Interviewer: The target is a DUF6908 domain-containing protein from Pirellulaceae: MRSLNQKATKTFLKLVDGLDHVGANKKIDNAAGAFMPVCVEIIAEPSQFRNGCFVVAVTHYYESNGDLVTDPEVTFLVTAEKTVFPLTFEQGGVCYRVAAKIENGKIMFDKAAQRDLALFCNDWMANIAEQQDF

The starting nanobody, numbered sequentially like the target, is: QVQLVETGGGLVQAGGSLRLSCAASGNISSFSVMGWYRQAPGKQRELVAAILRNGRIFYADSVQGRFTISRDNAKNAVYLQMNSLTPEDTAVYFCNARRHSQLGTIERVDYWGQGTQVTVSS

Co-folded model of the target and the binder:
Amino acid sequence: MRSLNQKATKTFLKLVDGLDHVGANKKIDNAAGAFMPVCVEIIAEPSQFRNGCFVVAVTHYYESNGDLVTDPEVTFLVTAEKTVFPLTFEQGGVCYRVAAKIENGKIMFDKAAQRDLALFCNDWMANIAEQQDF
Amino acid sequence: QVQLVETGGGLVQAGGSLRLSCAASGNISSFSVMGWYRQAPGKQRELVAAILRNGRIFYADSVQGRFTISRDNAKNAVYLQMNSLTPEDTAVYFCNARRHSQLGTIERVDYWGQGTQVTVSS
């Protein structure tokens, strides 16, 4: 799988700083609401795959047409070595794509889709870092 | 399987108040989002209020300042306090909960209650 680049990984690790168990979460809004807050949540610990790994959701939420939607939500595998791999992409009401999944302790992934998601996330982390003054 | 049960609906005069409750059969701290939607006759279901696990709250413009969503993890319940009700608030109110369903798929899944009727008379 393609990981985030070094700069995007540094930003991502700041987003998850202090989170250490499934259900741990935070909101990042360093610009006093000038930009969409970043919602961060540990959603799984895939111990059958590897010890010390987490699955993390990073999400922008907004209200659209009488519904609460994501724009976007990406889930990430974070290893004990602090390498970060994007897994899924959701844009509410538009698309949901599974580029990779963890099943019975194994990773199964679409190589091209997962690479493209990693490239997108490199740009997205750069945008978050600028917006949230990292 | 998650089960959501709404209570607290009923008939109330305009200007009155009601408090809706949603009891969940699972630990509500497992849900990324819990909230309330409503559907009036002939209209689409619309968001009323939502509360994220991290405490962030959303309200529809039409209820801002009149309705308050809250969560009580100890009672495993979410509440909607509805004040200054008008006939336009008449609808079936549904509890909604969202979380990631399975480790392998990591999909977001929505759960819905059966709804509770709120009727506001003039």

Designer: Every structure here is computed, and every effect on binding comes from a calculated interface score rather than an experiment.

Interviewer: What does S32I do in the nanobody's CDR1?

Designer: It makes a poorer predicted binder. The serine hydrogen-bonds to the target's E41, which an isoleucine side chain cannot do. The variant has no reliable modelled pose, so that explanation is an inference. The starting design remains the current lead.

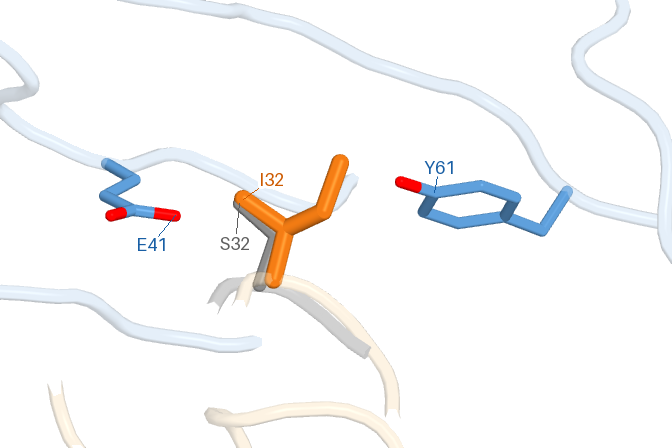
S32I near target E41 and Y61, with the old side chain gray, the new one orange and target residues blue. Here and below, any dashes link polar atoms that lie close in one sampled model; the text goes by what most predictions agree on, which may be fewer bonds.

Interviewer: And R56N/R98E, in CDR2 and CDR3?

Designer: Predicted binding is reduced, and the placement is uncertain. Binder R56 lies against target K27 and P37, while binder R98 forms a salt bridge with target D67 and hydrogen-bonds to the backbone of L68. Glutamate would bring like charges together there, although either change could be responsible.

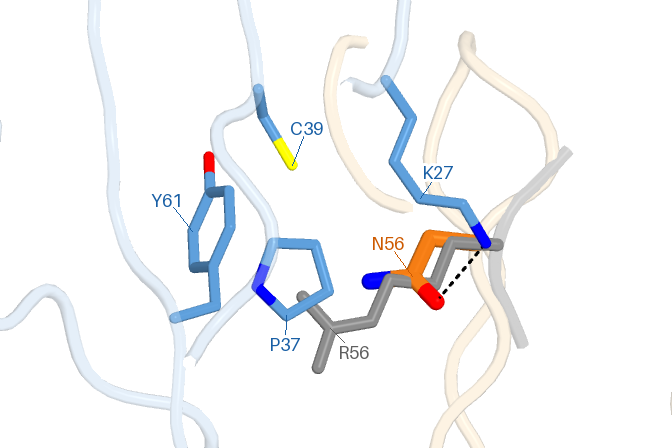
R56N with target K27, P37, C39 and Y61.

Interviewer: How does V33I/N54S fare?

Designer: It is inferior by the score. Binder V33 rests against target Y61 and L68, and binder N54 touches K26 and K27, with a backbone hydrogen bond to N25. One side chain grows and the other shrinks, but without a dependable pose I cannot say which matters.

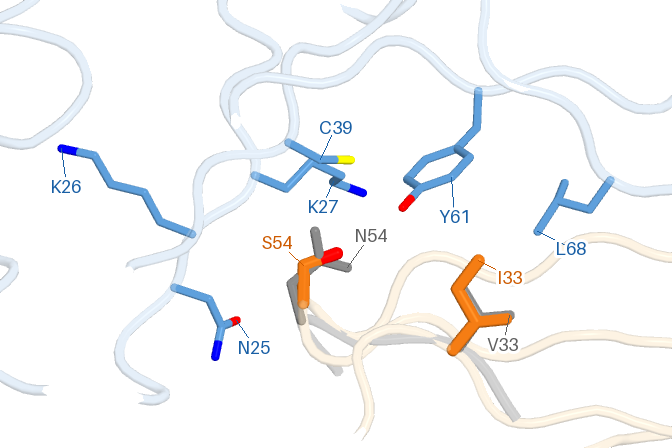
V33I/N54S with target N25, K26, K27, C39, Y61 and L68.

Interviewer: What about E107L/R108I in CDR3?

Designer: That is a predicted loss, with no trustworthy pose. Binder E107 leans on target Y96. Binder R108 hydrogen-bonds to target Y61 and forms salt bridges with E73 and E90. Isoleucine can supply none of those polar links, a plausible cost, though the leucine may contribute too.

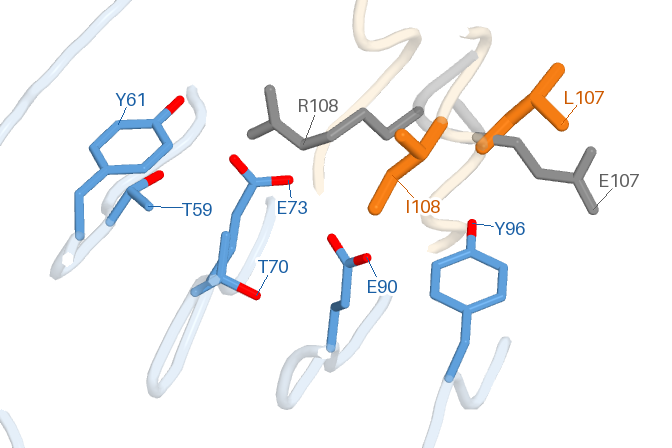
E107L/R108I laid onto the earlier pose, with target Y61, E73, E90 and Y96.

Interviewer: Suppose the only change is R53P, in CDR2.

Designer: We expect a weaker binder. The arginine touches target N25 and pairs with the acidic E41. Proline removes the charge and restricts the loop's backbone. Either effect could matter, since the model cannot place this candidate with confidence.

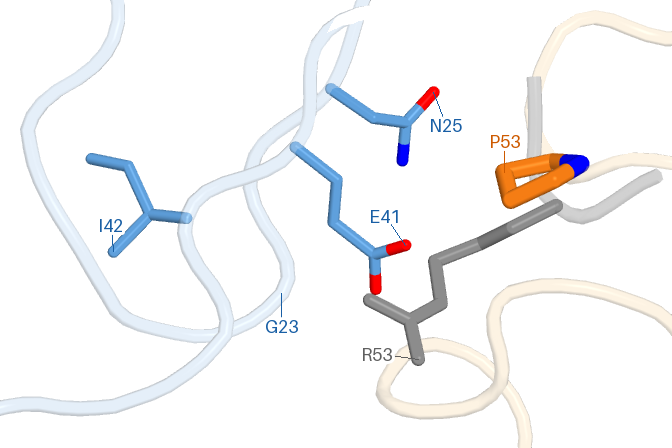
R53P with target G23, N25, E41 and I42.

Interviewer: What happens with H100Y/R108Y?

Designer: Predicted binding is reduced. Binder H100 sits against target I43 and hydrogen-bonds to E73, one of the acids that binder R108 also engages. Two tyrosines add bulky rings and remove the arginine's charge, which may suit that acidic patch poorly. Their actual positions are unresolved.

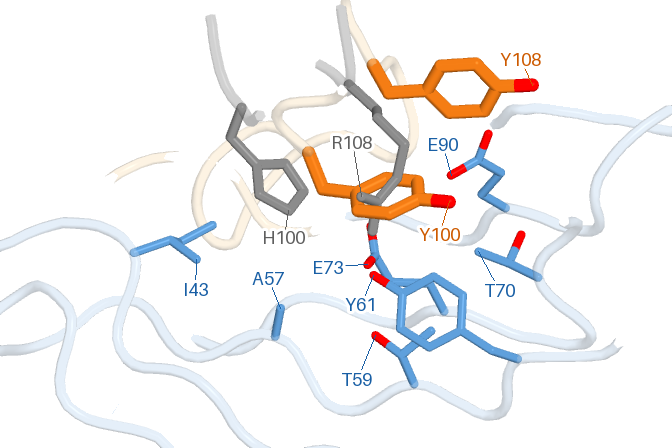
H100Y/R108Y laid onto the earlier pose, with target I43, Y61, E73 and E90.

Interviewer: And H100N/G104Y, also in CDR3?

Designer: This candidate is a poorer predicted binder, with an uncertain pose. Asparagine can still hydrogen-bond, but lacks the histidine ring to lay against target I43. Binder G104 only grazes target I102, and tyrosine there would need much more room. The two effects cannot be separated.

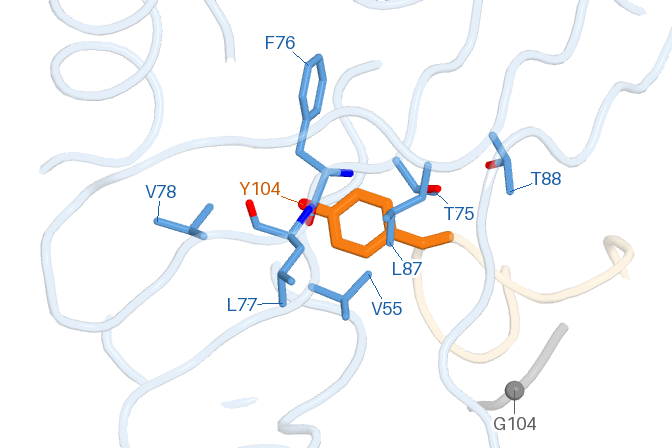
G104Y laid onto the earlier pose, with target V55, T75, L77 and T88.

Interviewer: Where does R98G/L103I leave us?

Designer: With a predicted loss, so the starting design is still the current lead. Glycine removes the side chain that reaches target D67 and L68, whereas binder L103 has no persistent partner to lose. That makes R98G the likelier cause, but no reliable pose confirms it.

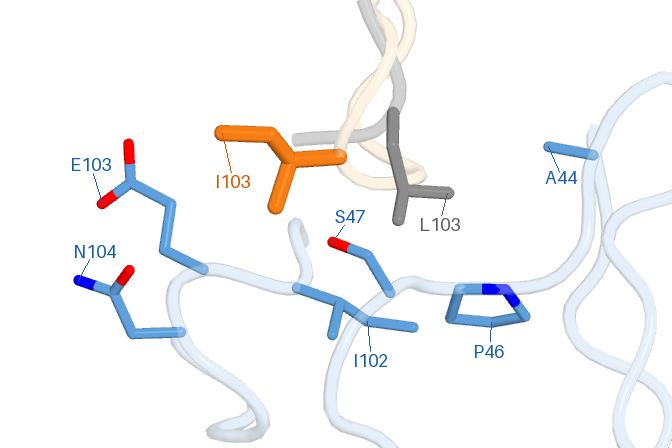
L103I with target A44, P46, I102 and E103.

Interviewer: What does R53K do?

Designer: Predicted binding is improved, and this becomes the current lead. Like arginine, lysine touches target N25 and forms a salt bridge with E41, keeping the charge that proline removed. Elsewhere, binder R56 loses contact with target K27, and binder R98 no longer nestles against L68. These contacts do not explain the gain.

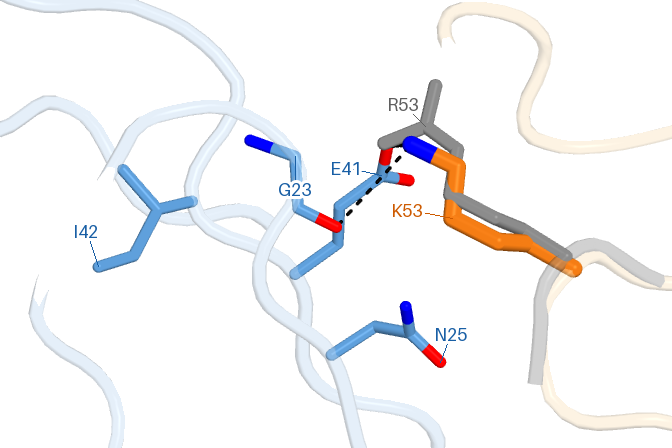
R53K with target G23, N25, E41 and I42.

Interviewer: On that background, how does R56L/G104A fare?

Designer: It is a large predicted gain, and both changes join the current lead. Binder L56 touches target K27 as well as P37, where the arginine was reaching only P37. Leucine may fit well against the proline ring and the lysine's hydrocarbon stem without bringing another positive charge. Binder A104 settles against target E103, which glycine only brushed, and binder L47 and N54 gain contact with target E63 and K26, respectively. The credit belongs to the pair.

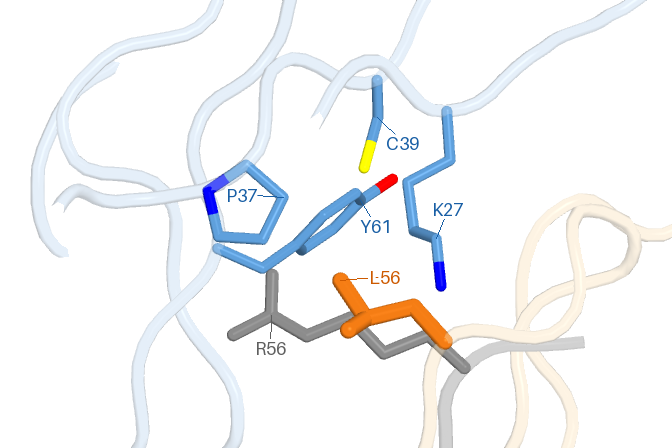
R56L with target K27, P37, C39 and Y61.

Interviewer: What about N54S/I106K, in CDR2 and CDR3?

Designer: It is expected to be a much weaker binder. Binder S54 keeps the contacts with target K26 and K27 and makes a backbone hydrogen bond to N25. At binder position 106, however, isoleucine's contacts with target I43 and V55 give way to a glancing touch on Y96. Binder H100 gains a hydrogen bond to target E41, but S32 loses its own, K53 loses one to the target's G23 backbone, and R108 loses its bridge to target E90. The disruption is widespread, and I cannot assign it to either change.

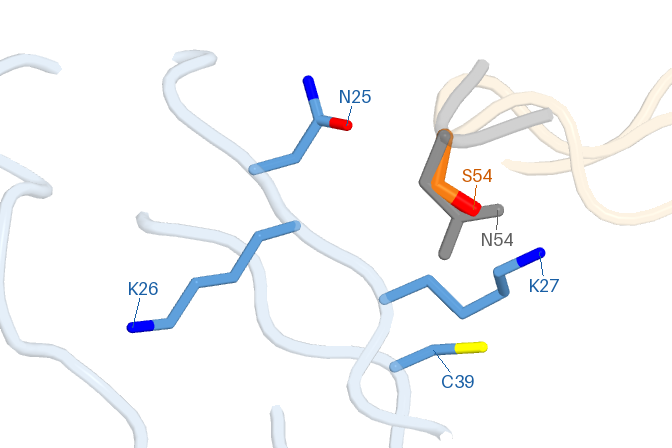
N54S with target N25, K26, K27 and C39.

Interviewer: How does S32A/R108Y compare with the current lead?

Designer: It is inferior by the score. Alanine gives up the hydrogen bond to target E41 and merely brushes Y61. The new tyrosine finds no lasting partner, so the arginine's links to target Y61, E73 and E90 all disappear. Binder I106 also loses target V55. Both changes remove polar interactions, and either could account for the result.

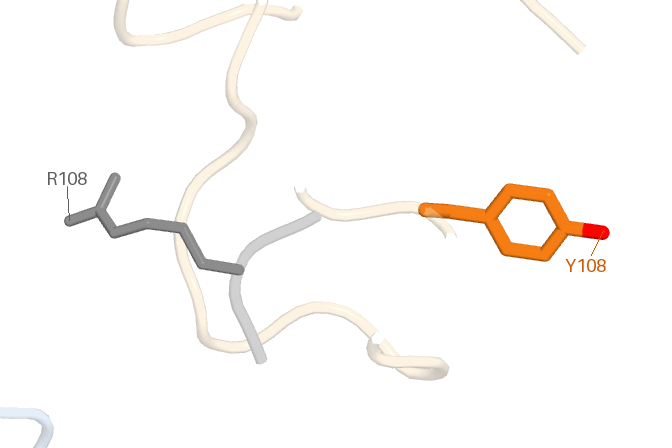
R108Y with the old binder laid onto the new pose and no target residue close enough to draw.

Interviewer: And L56V/F58L, both in CDR2?

Designer: Predicted binding is sharply reduced. The shorter valine keeps target K27 but no longer reaches P37. Binder F58 lies against target Y61 and L68, while its leucine replacement only skims L68. Both replacements are hydrophobic, which suggests that reach and shape matter here as well.

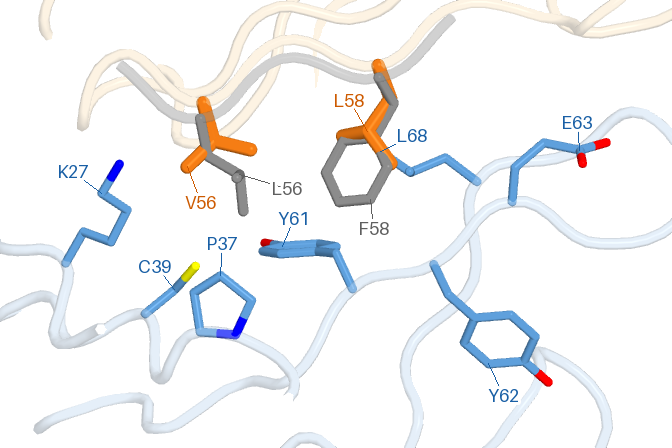
L56V/F58L with target K27, P37, Y61 and L68.

Interviewer: What comes of F58R/R98K?

Designer: A poorer predicted binder. Binder R58 keeps contact with target L68 and hydrogen-bonds to the Y61 backbone, but lacks the aromatic ring. Binder L56 trades target P37 for Y61. Binder K98 makes no consistent contact, losing both D67 and L68 on the target. Positive charge alone may be insufficient there, since arginine's broad tip can donate hydrogen bonds to several partners, though the change at 58 clouds that inference.

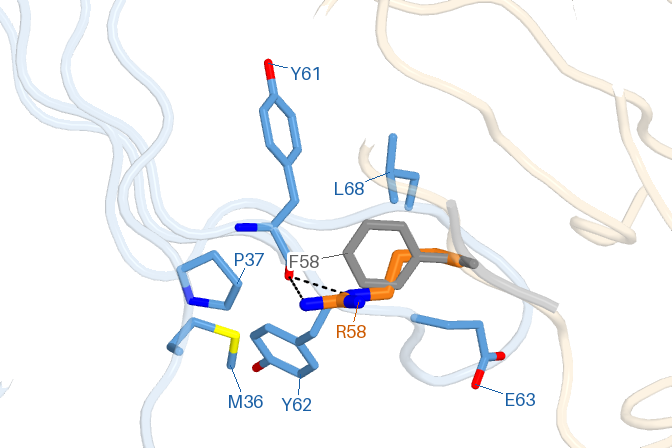
F58R with target P37, Y61, E63 and L68.

Interviewer: What is the result for L103H/I106K in CDR3?

Designer: It is superior by the score and becomes the current lead. Binder H103, like the leucine, has no regular target contact. Binder K106 stays against target I43, presumably through its hydrocarbon stem, but loses V55. The neighbors gain: binder A104 meets target K101, T105 meets V98, and E107 makes a backbone hydrogen bond to Y96. The loop may simply sit better, despite binder K53 losing its bond to target G23. I106K also appeared in a large predicted loss alongside N54S, so its value cannot be judged apart from the accompanying change.

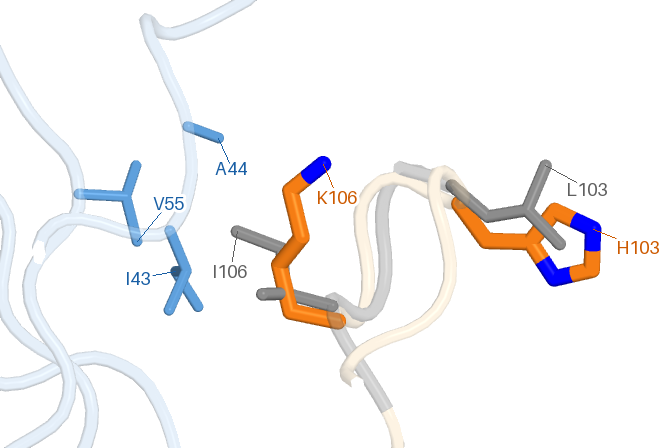
L103H/I106K with target I43, A44 and V55.

Interviewer: And L56I/F58D?

Designer: That is a large predicted loss, and the nanobody adopts a different pose. Binder I56 now touches target P46 and V55 instead of K27 and P37. Binder D58 leaves target Y61 and L68 for E45, hydrogen-bonding to its backbone. A small acid seems poorly suited to the phenylalanine's hydrophobic site, though the isoleucine may share responsibility. Neither change is kept.

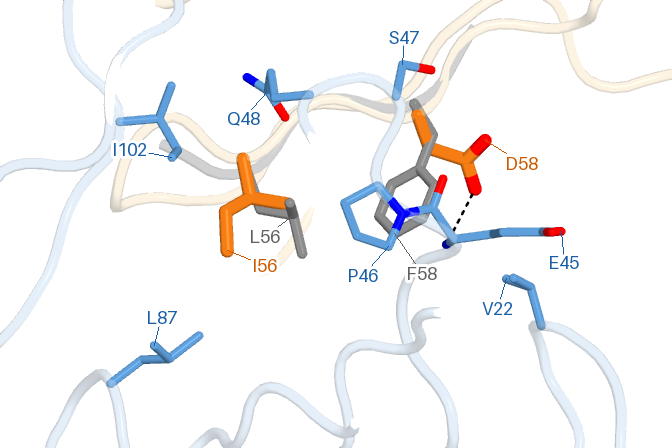
L56I/F58D with the old binder laid onto the new pose, near target E45, P46 and S47.

Interviewer: Which design comes out best overall?

Designer: The one carrying R53K/R56L/L103H/G104A/I106K. It is a far better predicted binder than the start, with a confidently modelled interface. Its sequence is: QVQLVETGGGLVQAGGSLRLSCAASGNISSFSVMGWYRQAPGKQRELVAAILKNGLIFYADSVQGRFTISRDNAKNAVYLQMNSLTPEDTAVYFCNARRHSQHATKERVDYWGQGTQVTVSS

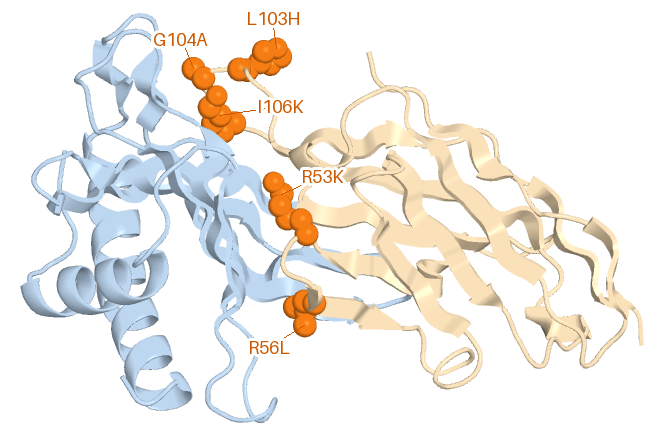
The whole final complex, with the target pale blue, the binder pale orange and side chains that differ from the start as orange spheres.

Interviewer: What does this target want from a binder?

Designer: The predictions favor specific partners for its acidic residues. Target E41 takes a hydrogen bond from binder S32 and a salt bridge from position 53, where lysine is preferred to arginine. Target D67 pairs with binder R98 and framework Y37. Target E73 and E90 pair with binder R108, and H100 adds a hydrogen bond to E73.

They also favor well-fitted hydrophobic side chains: binder F58 against target Y61 and L68, V33 and L52 against Y61, and L56 against K27 and P37, with N54 alongside. In CDR3, they favor a small alanine at 104 and backbone hydrogen bonds from 105 and 107 to target Y96, with H103 and K106 supported only as a pair.

The predictions argue against removing the hydroxyl at binder position 32, putting proline at 53, or replacing R98, R108 or F58. The evidence on those last three comes entirely from paired changes, so it is less certain.